The surface covered by this nanobody is a mostly helical patch on alanine-phosphoribitol ligase from Bacillaceae, where acidic side chains lie among isoleucines and a valine. The structures and binding effects described here are all inferred by computation, not measured.

Target sequence: MNKEEFIEVAKEIVESDKLELESSFKELGMDSTHVIELLIEYEVEYNIDILDDNLNLDDIKTLGDAYDYISKLVSTK

Starting nanobody: QVQLVESGGGLVQAGGSLRLSCAASGFTGPIIVMAWYRQAPGKEREWVAAIFIRRGTIKYADSVKGRFTISRDNAKNTVYLQMNSLKPEDTAVYYCYVAADQVYWGQGTQVTVSA

Folding the sequences together gives this model.
């Protein structure tokens, strides 16, 4: 999955010009609800099931964590 | 107790219309997304349309753009799918999907579009 395309989608959703994979959701002011909303945008964009029983939101703290998790799901689809 | 109750499916001729409803109840926290998915026989379940509640953003799968309209009634926690210009390839079981603290699925409602 292309990292640059991933970040561009995130910029539209988070409404921030300064997103990197190292960007922390907590430092961006995102609560768990906002993080879930972001993840579902990718679920829709890539037509994958992101929010399943195996997802632990405590493991998704940066945009890079989300990228790694979603890339794994896309590659196994 | 979270419940999703779907209605509105049925048999319709190509070019016709149907309106699906999904009444959501029993949520203790905010609803984040309300959506519709569908699954045709022998195919994987696919996303159709979604409303992202916080931002009010609406998105559609390319295959239904211009033909389907998703909407909701905040007072009733009900999501609708207006399906116009139906085609035989729209035949599927349509599932209501609600994301909140976790993901909830409806039981499914059959939509059959005859040629």
């Amino acid at each position: 999955m292309n990292k640059e395309e991933f970040i561009e989608v995130a910029k539209e959703i988070v409404e921030s010009d300064k997103l990197e994979l190292e960007s922390s959701f907590k430092e961006l002011g995102m609560d768990s609800t906002h993080v879930i909303e972001l993840l579902i945008e990718y679920e829709v964009e890539y037509n994958i099931d992101i929010l399943d029983d195996n997802l632990n939101l405590d493991d998704i703290k940066t945009l890079g964590d989300a990228y790694d998790y979603i890339s794994k799901l896309v590659s196994t689809k | 107790q979270v419940q999703l109750v779907e209605s509105g499916g049925g048999l319709v001729q190509a070019g016709g219309s149907l309106r699906l409803s999904c009444a959501a109840s029993g949520f203790t926290g905010p609803i984040i997304v309300m959506a519709w998915y569908r699954q045709a026989p022998g195919k994987e379940r696919e996303w159709v349309a979604a409303i992202f509640i916080r931002r009010g953003t609406i998105k559609y799968a390319d295959s239904v753009k211009g033909r389907f309209t998703i909407s909701r009634d905040n007072a009733k926690n009900t999501v609708y799918l207006q399906m116009n210009s139906l085609k035989p390839e729209d035949t599927a079981v349509y599932y209501c999907y609600v994301a909140a603290d976790q993901v909830y699925w409806g039981q499914g409602t059959q939509v059959t579009v005859s040629a």

Numbering runs sequentially along each chain rather than following an antibody scheme.

Problem: In the nanobody's CDR2, Phe52 rests against target Ile40, Glu41 and Val44. What does Phe52Ile do?

Solution: Predicted affinity is lower, and no reliable pose emerges. Isoleucine probably cannot cover this largely nonpolar spot as the ring does. The starting design stays.

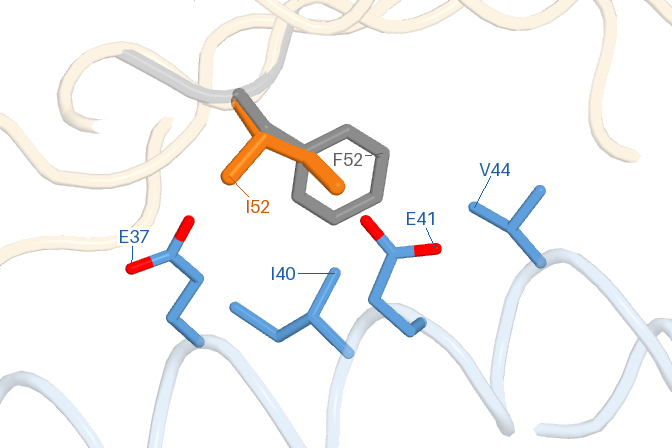
Phe52Ile overlaid on the earlier pose, with the old side chain gray, the new one orange, and target Glu37, Ile40, Glu41 and Val44 blue. The close-ups each come from a single predicted structure, whose polar contacts are dashed; the description keeps to bonds found in a majority of the models.

Problem: Ile32 in CDR1 contacts target Thr33, Ile36 and Glu37. How does Ile32Glu fare alongside Phe52Tyr, which adds a hydroxyl to the ring over target Ile40?

Solution: The pair ranks worse and is dropped. Its placement is uncertain; repulsion from target Glu37 is plausible, but either change could be responsible.

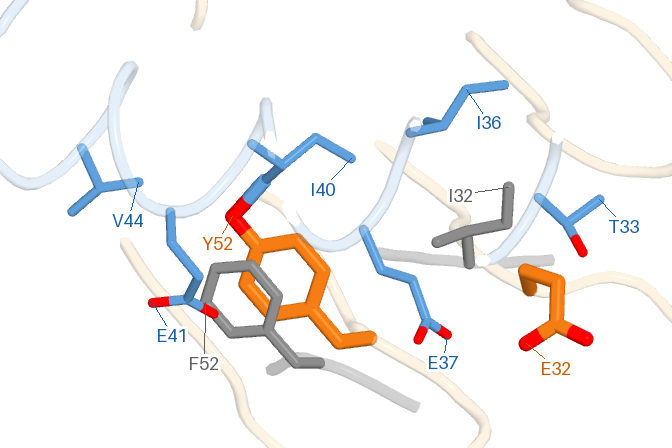
Ile32Glu and Phe52Tyr with target Thr33, Glu37, Ile40 and Val44.

Problem: Ile32Val trims the same CDR1 side chain beside target Thr33, Ile36 and Glu37. What follows?

Solution: Computed binding goes up, making this the best design so far. Val32 retains only the Glu37 contact, while binder Arg54 gains a hydrogen bond to target Thr33 and binder Tyr97 meets target Ile40. The smaller residue may let its neighbors settle closer.

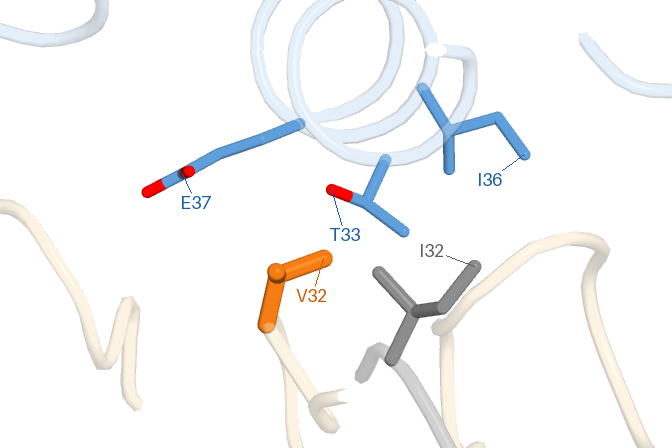
Ile32Val beside target Thr33, Ile36 and Glu37.

Problem: Arg55 in CDR2 forms salt bridges with target Glu12 and Glu41 and leans on Ile13. What is the effect of Arg55Trp?

Solution: This trial ranks worse and is discarded. The nanobody cannot be placed with confidence; perhaps the rigid, bulky indole fits poorly.

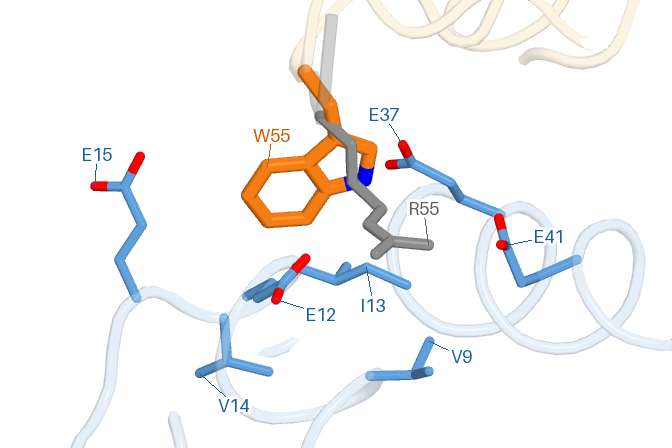
Arg55Trp overlaid on the earlier pose, near target Glu12, Ile13 and Glu41.

Problem: In CDR2, Phe52 covers target Ile40, Glu41 and Val44, while Ile53 grazes target Glu37. What happens with Phe52Asn and Ile53Arg?

Solution: Predicted affinity is far lower, and neither is kept. No dependable pose is found. Losing the nonpolar ring is a likely cause, though arginine may contribute.

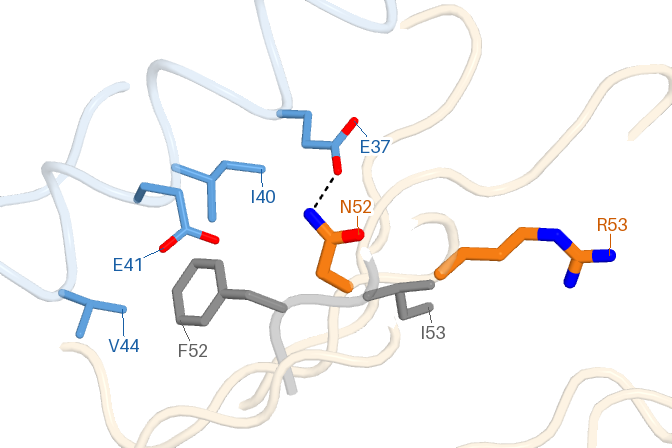
Phe52Asn and Ile53Arg with target Glu37, Ile40, Glu41 and Val44.

Problem: Arg55Val removes the charge paired with target Glu12 and Glu41, and Ala100Thr alters a CDR3 residue skimming target Thr33 and Ile36. How does the combination rank?

Solution: It ranks better, and both changes carry forward. Val55 lies against target Ile13, and Thr100 stays peripheral. Binder Lys59 picks up a salt bridge to target Glu12, possibly compensating for the arginine, while binder Tyr97 loses its hydrogen bond to target Glu43. Neither change can be credited alone.

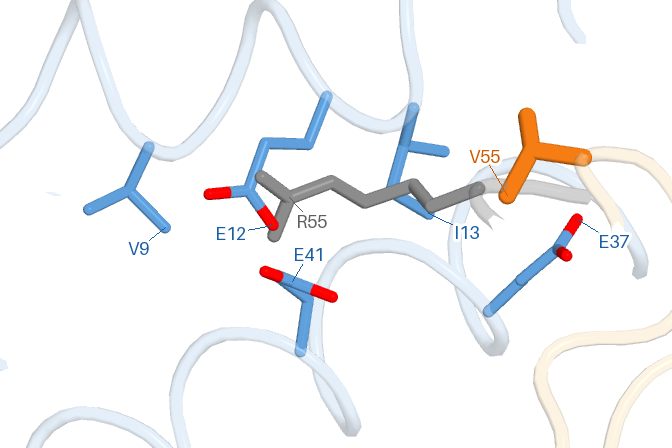
Arg55Val among target Glu12, Ile13 and Glu41.

Problem: Thr57 in CDR2 has no lasting contact with the target. What does Thr57Ile do?

Solution: Predicted affinity is higher, so Ile57 joins the best design so far. It reaches target Glu12, probably along the nonpolar stem. Target Glu37 now meets binder Phe52 and makes backbone hydrogen bonds with binder Ile53 and Arg54. This suggests a better-seated loop, although binder Tyr37 loses a hydrogen bond to target Glu43.

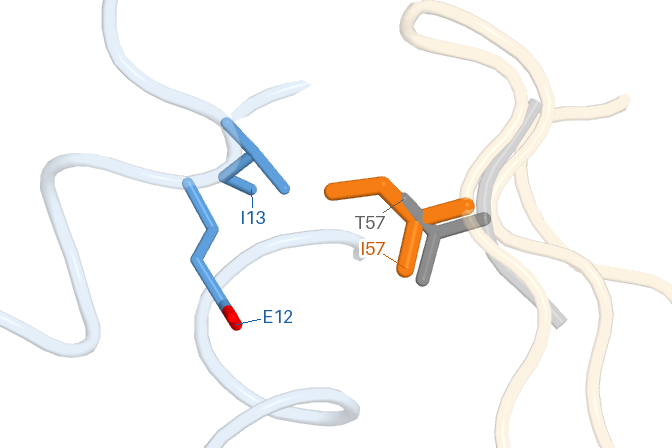
Thr57Ile next to target Glu12 and Ile13.

Problem: Phe52 now spans target Glu37, Ile40, Glu41 and Val44, and Asp101 in CDR3 brushes target Ser32, Thr33 and Ile36. What comes of Phe52Tyr with Asp101Glu?

Solution: Computed binding goes down sharply, and the pair is rejected. Tyr52 trades target Val44 for Ile13, binder Arg54 loses its salt bridge to target Glu37, and Glu101 remains marginal. The hydroxyl may displace CDR2.

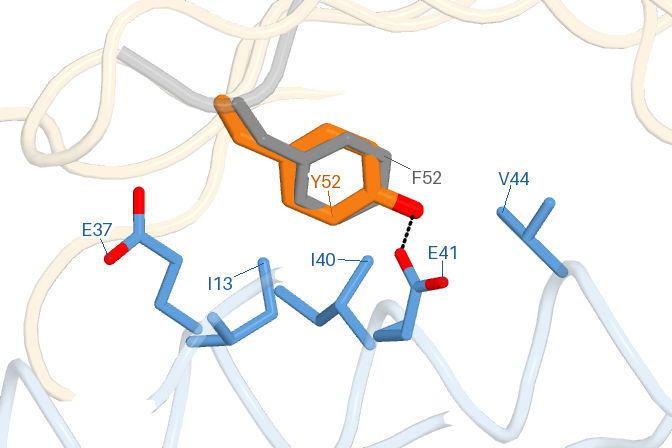
Phe52Tyr with target Ile13, Glu37, Ile40 and Val44.

Problem: Arg54 in CDR2 pairs with target Asp31 and Glu37 and also contacts Thr33 and His34. What if Arg54Asp accompanies Phe52Tyr at the ring over target Ile40?

Solution: The variant ranks far worse and is set aside. It adopts a different pose, with Tyr52 at target Ile40, Glu43, Ile50 and Leu51, and Asp54 hydrogen-bonded to target Thr33. The acidic patch probably repels aspartate, though the effects are not separated.

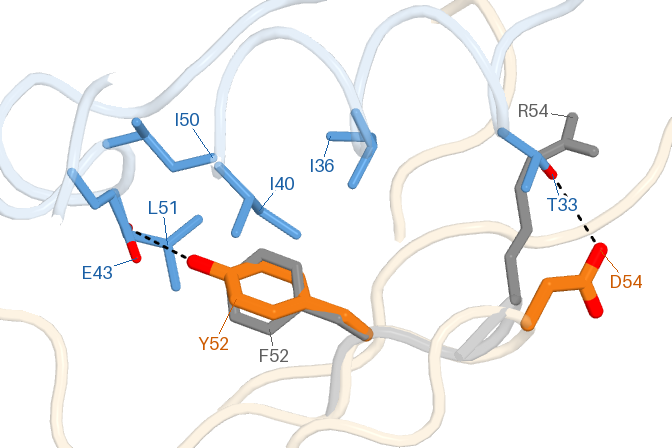
Phe52Tyr and Arg54Asp, with the earlier binder overlaid on the new pose, near target Thr33, Ile40, Glu43 and Leu51.

Problem: Ile57 touches target Glu12, and Phe52 stretches from target Glu37 to Val44. How do Ile57Lys and Phe52Tyr fare together?

Solution: Predicted affinity is much lower, so neither stays. Lys57 hardly reaches Glu12 despite their opposite charges. Tyr52 hydrogen-bonds to target Glu41 but leaves Val44, and binder Arg54 again loses its salt bridge to Glu37. The repetition casts suspicion on tyrosine without isolating it.

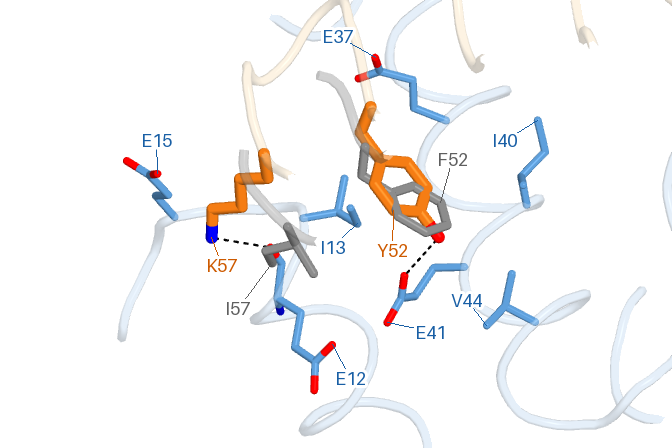
Phe52Tyr and Ile57Lys with target Glu12, Glu37, Glu41 and Val44.

Problem: Gln102 in CDR3 lightly touches target Ile36. What does Gln102Thr do?

Solution: The ranking is about the same, and the change is not adopted. Thr102 makes no persistent contact, suggesting that the original touch contributes little.

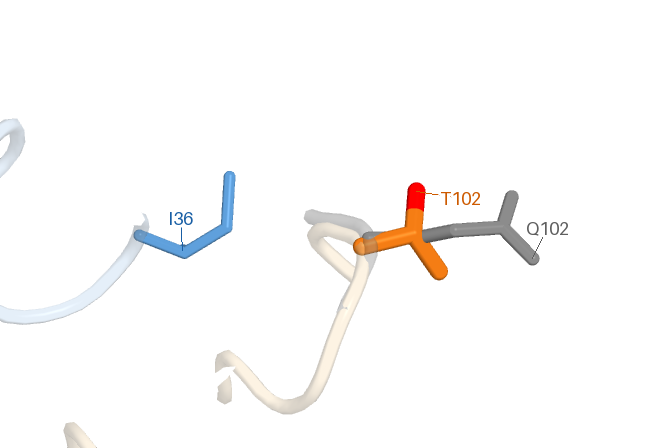
Gln102Thr near target Ile36.

Problem: Val33 in CDR1 sits against target Glu37 and Ile40, while Arg54 bridges target Asp31 and Glu37. What follows from Val33Ser with Arg54Lys?

Solution: Computed binding goes down, and both are dropped. Lys54 keeps the salt bridge to Asp31 but not to Glu37. Ser33 retains only Ile40, which binder Tyr97 no longer contacts. Lysine's smaller charged group or serine's polarity could each be costly.

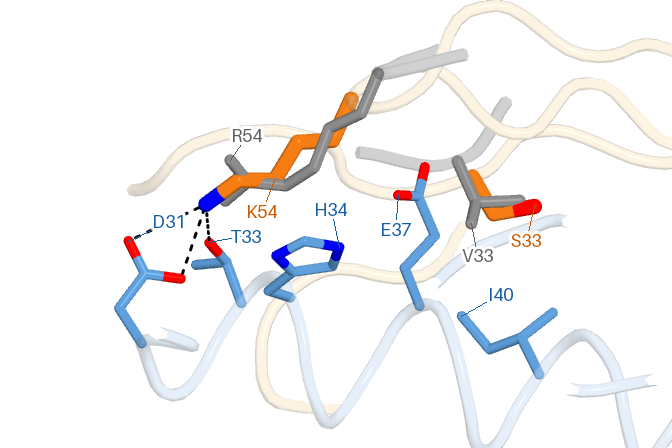
Val33Ser and Arg54Lys with target Asp31, Glu37 and Ile40.

Problem: Gly29 in CDR1 lacks a stable target contact, and Ile57 rests on target Glu12. How do Gly29Ile and Ile57Leu rank?

Solution: Together they rank better and give the best design so far. Ile29 just grazes target Thr33, while Leu57 keeps the Glu12 contact. These contacts do not explain the gain or show which change supplies it.

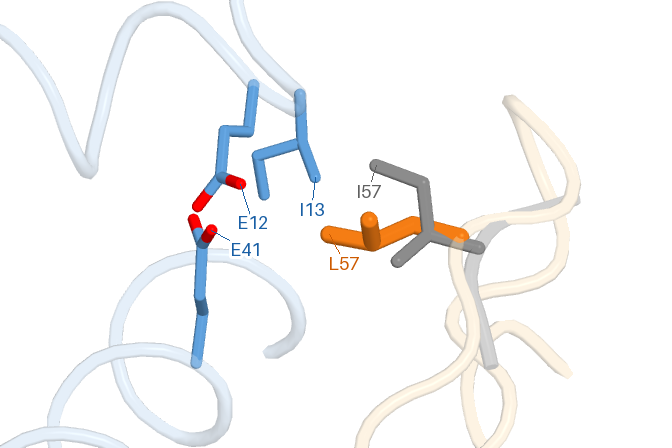
Ile57Leu beside target Glu12, Ile13 and Glu41.

Problem: Asp101Asn neutralizes the CDR3 residue that skims target Ser32, Thr33 and Ile36. What is the result?

Solution: Predicted affinity is essentially unchanged, and aspartate stays. Asparagine makes the same faint contacts, so this charge seems to matter little.

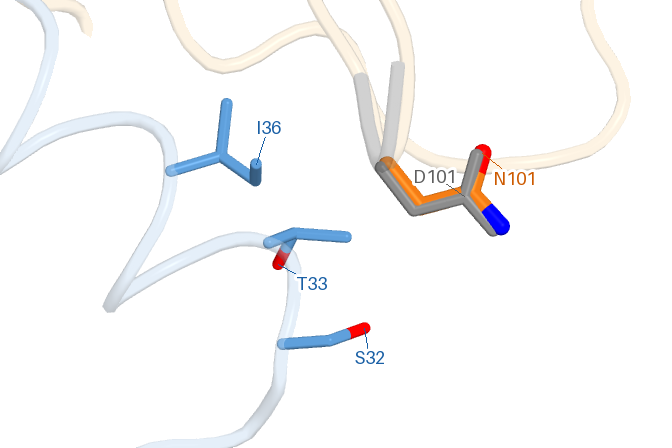
Asp101Asn near target Ser32, Thr33 and Ile36.

Problem: Arg54Ala shortens the CDR2 side chain engaging target Asp31, Thr33, His34 and Glu37. How does the design respond?

Solution: It ranks worse, so arginine remains. Ala54 preserves only the backbone hydrogen bond to Glu37, and binder Phe52 and Leu57 lose target Val44 and Glu12, respectively. New contacts from binder Val55 and Tyr97 apparently cannot make up the loss.

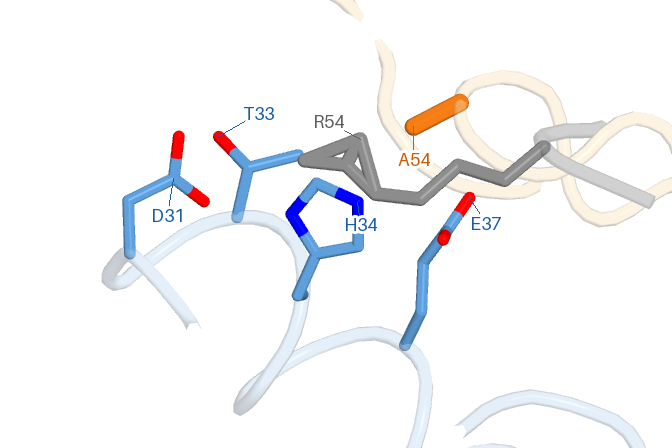
Arg54Ala with target Asp31, Thr33, His34 and Glu37.

Problem: Val103 in CDR3 makes glancing contact with target Ile40 and Leu51. What does Val103Ile do?

Solution: Computed binding holds about level, and valine is retained. Ile103 sits more fully against Leu51, but that contact seems to add little.

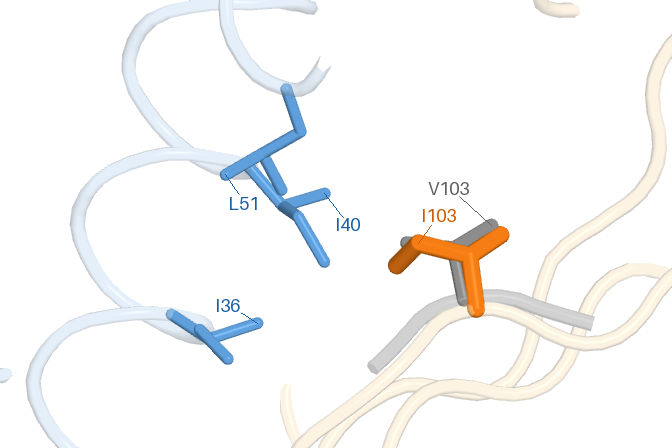
Val103Ile near target Ile36, Ile40 and Leu51.

The best design overall carries Gly29Ile, Ile32Val, Arg55Val, Thr57Leu and Ala100Thr. It ranks far better than the start, and its interface is predicted with confidence.

Final nanobody: QVQLVESGGGLVQAGGSLRLSCAASGFTIPIVVMAWYRQAPGKEREWVAAIFIRVGLIKYADSVKGRFTISRDNAKNTVYLQMNSLKPEDTAVYYCYVATDQVYWGQGTQVTVSA

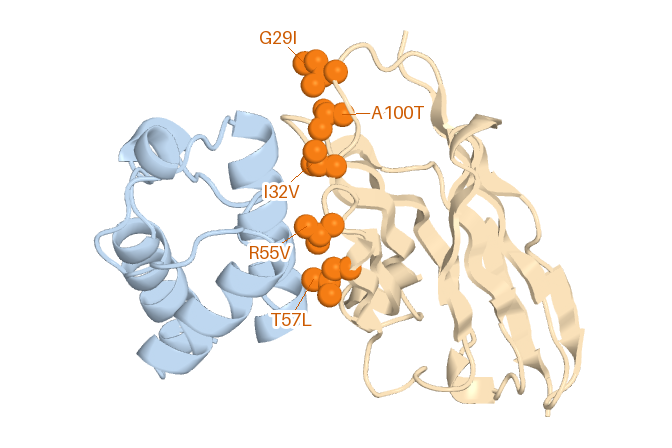
The final complex, with the target pale blue, the binder pale orange, and side chains that differ from the start as orange spheres.

The predictions favor an interface led by CDR2, with a nonpolar center flanked by positive charges. Binder position 52 suits phenylalanine, which covers target Ile13, Ile40, Val44 and the adjacent glutamates. Position 54 suits arginine, which pairs with target Asp31 and Glu37. Binder Lys59 meets target Glu12, Glu41 and Glu45, while binder Trp47 and Tyr97 cover target Val44 and Ile40, although no trial varies these three binder residues.

Around this center, the favored designs have aliphatic side chains: valine at binder positions 32, 33 and 55, and leucine or isoleucine at 57. The conservative changes tried at 101 to 103 make little difference. The predictions argue against replacing Phe52 or Arg54 and against tryptophan at 55. On evidence from paired changes only, they also disfavor even tyrosine at 52, along with glutamate at 32, serine at 33 and lysine at 57. On this acidic surface, positive charge appears useful only where it is well placed.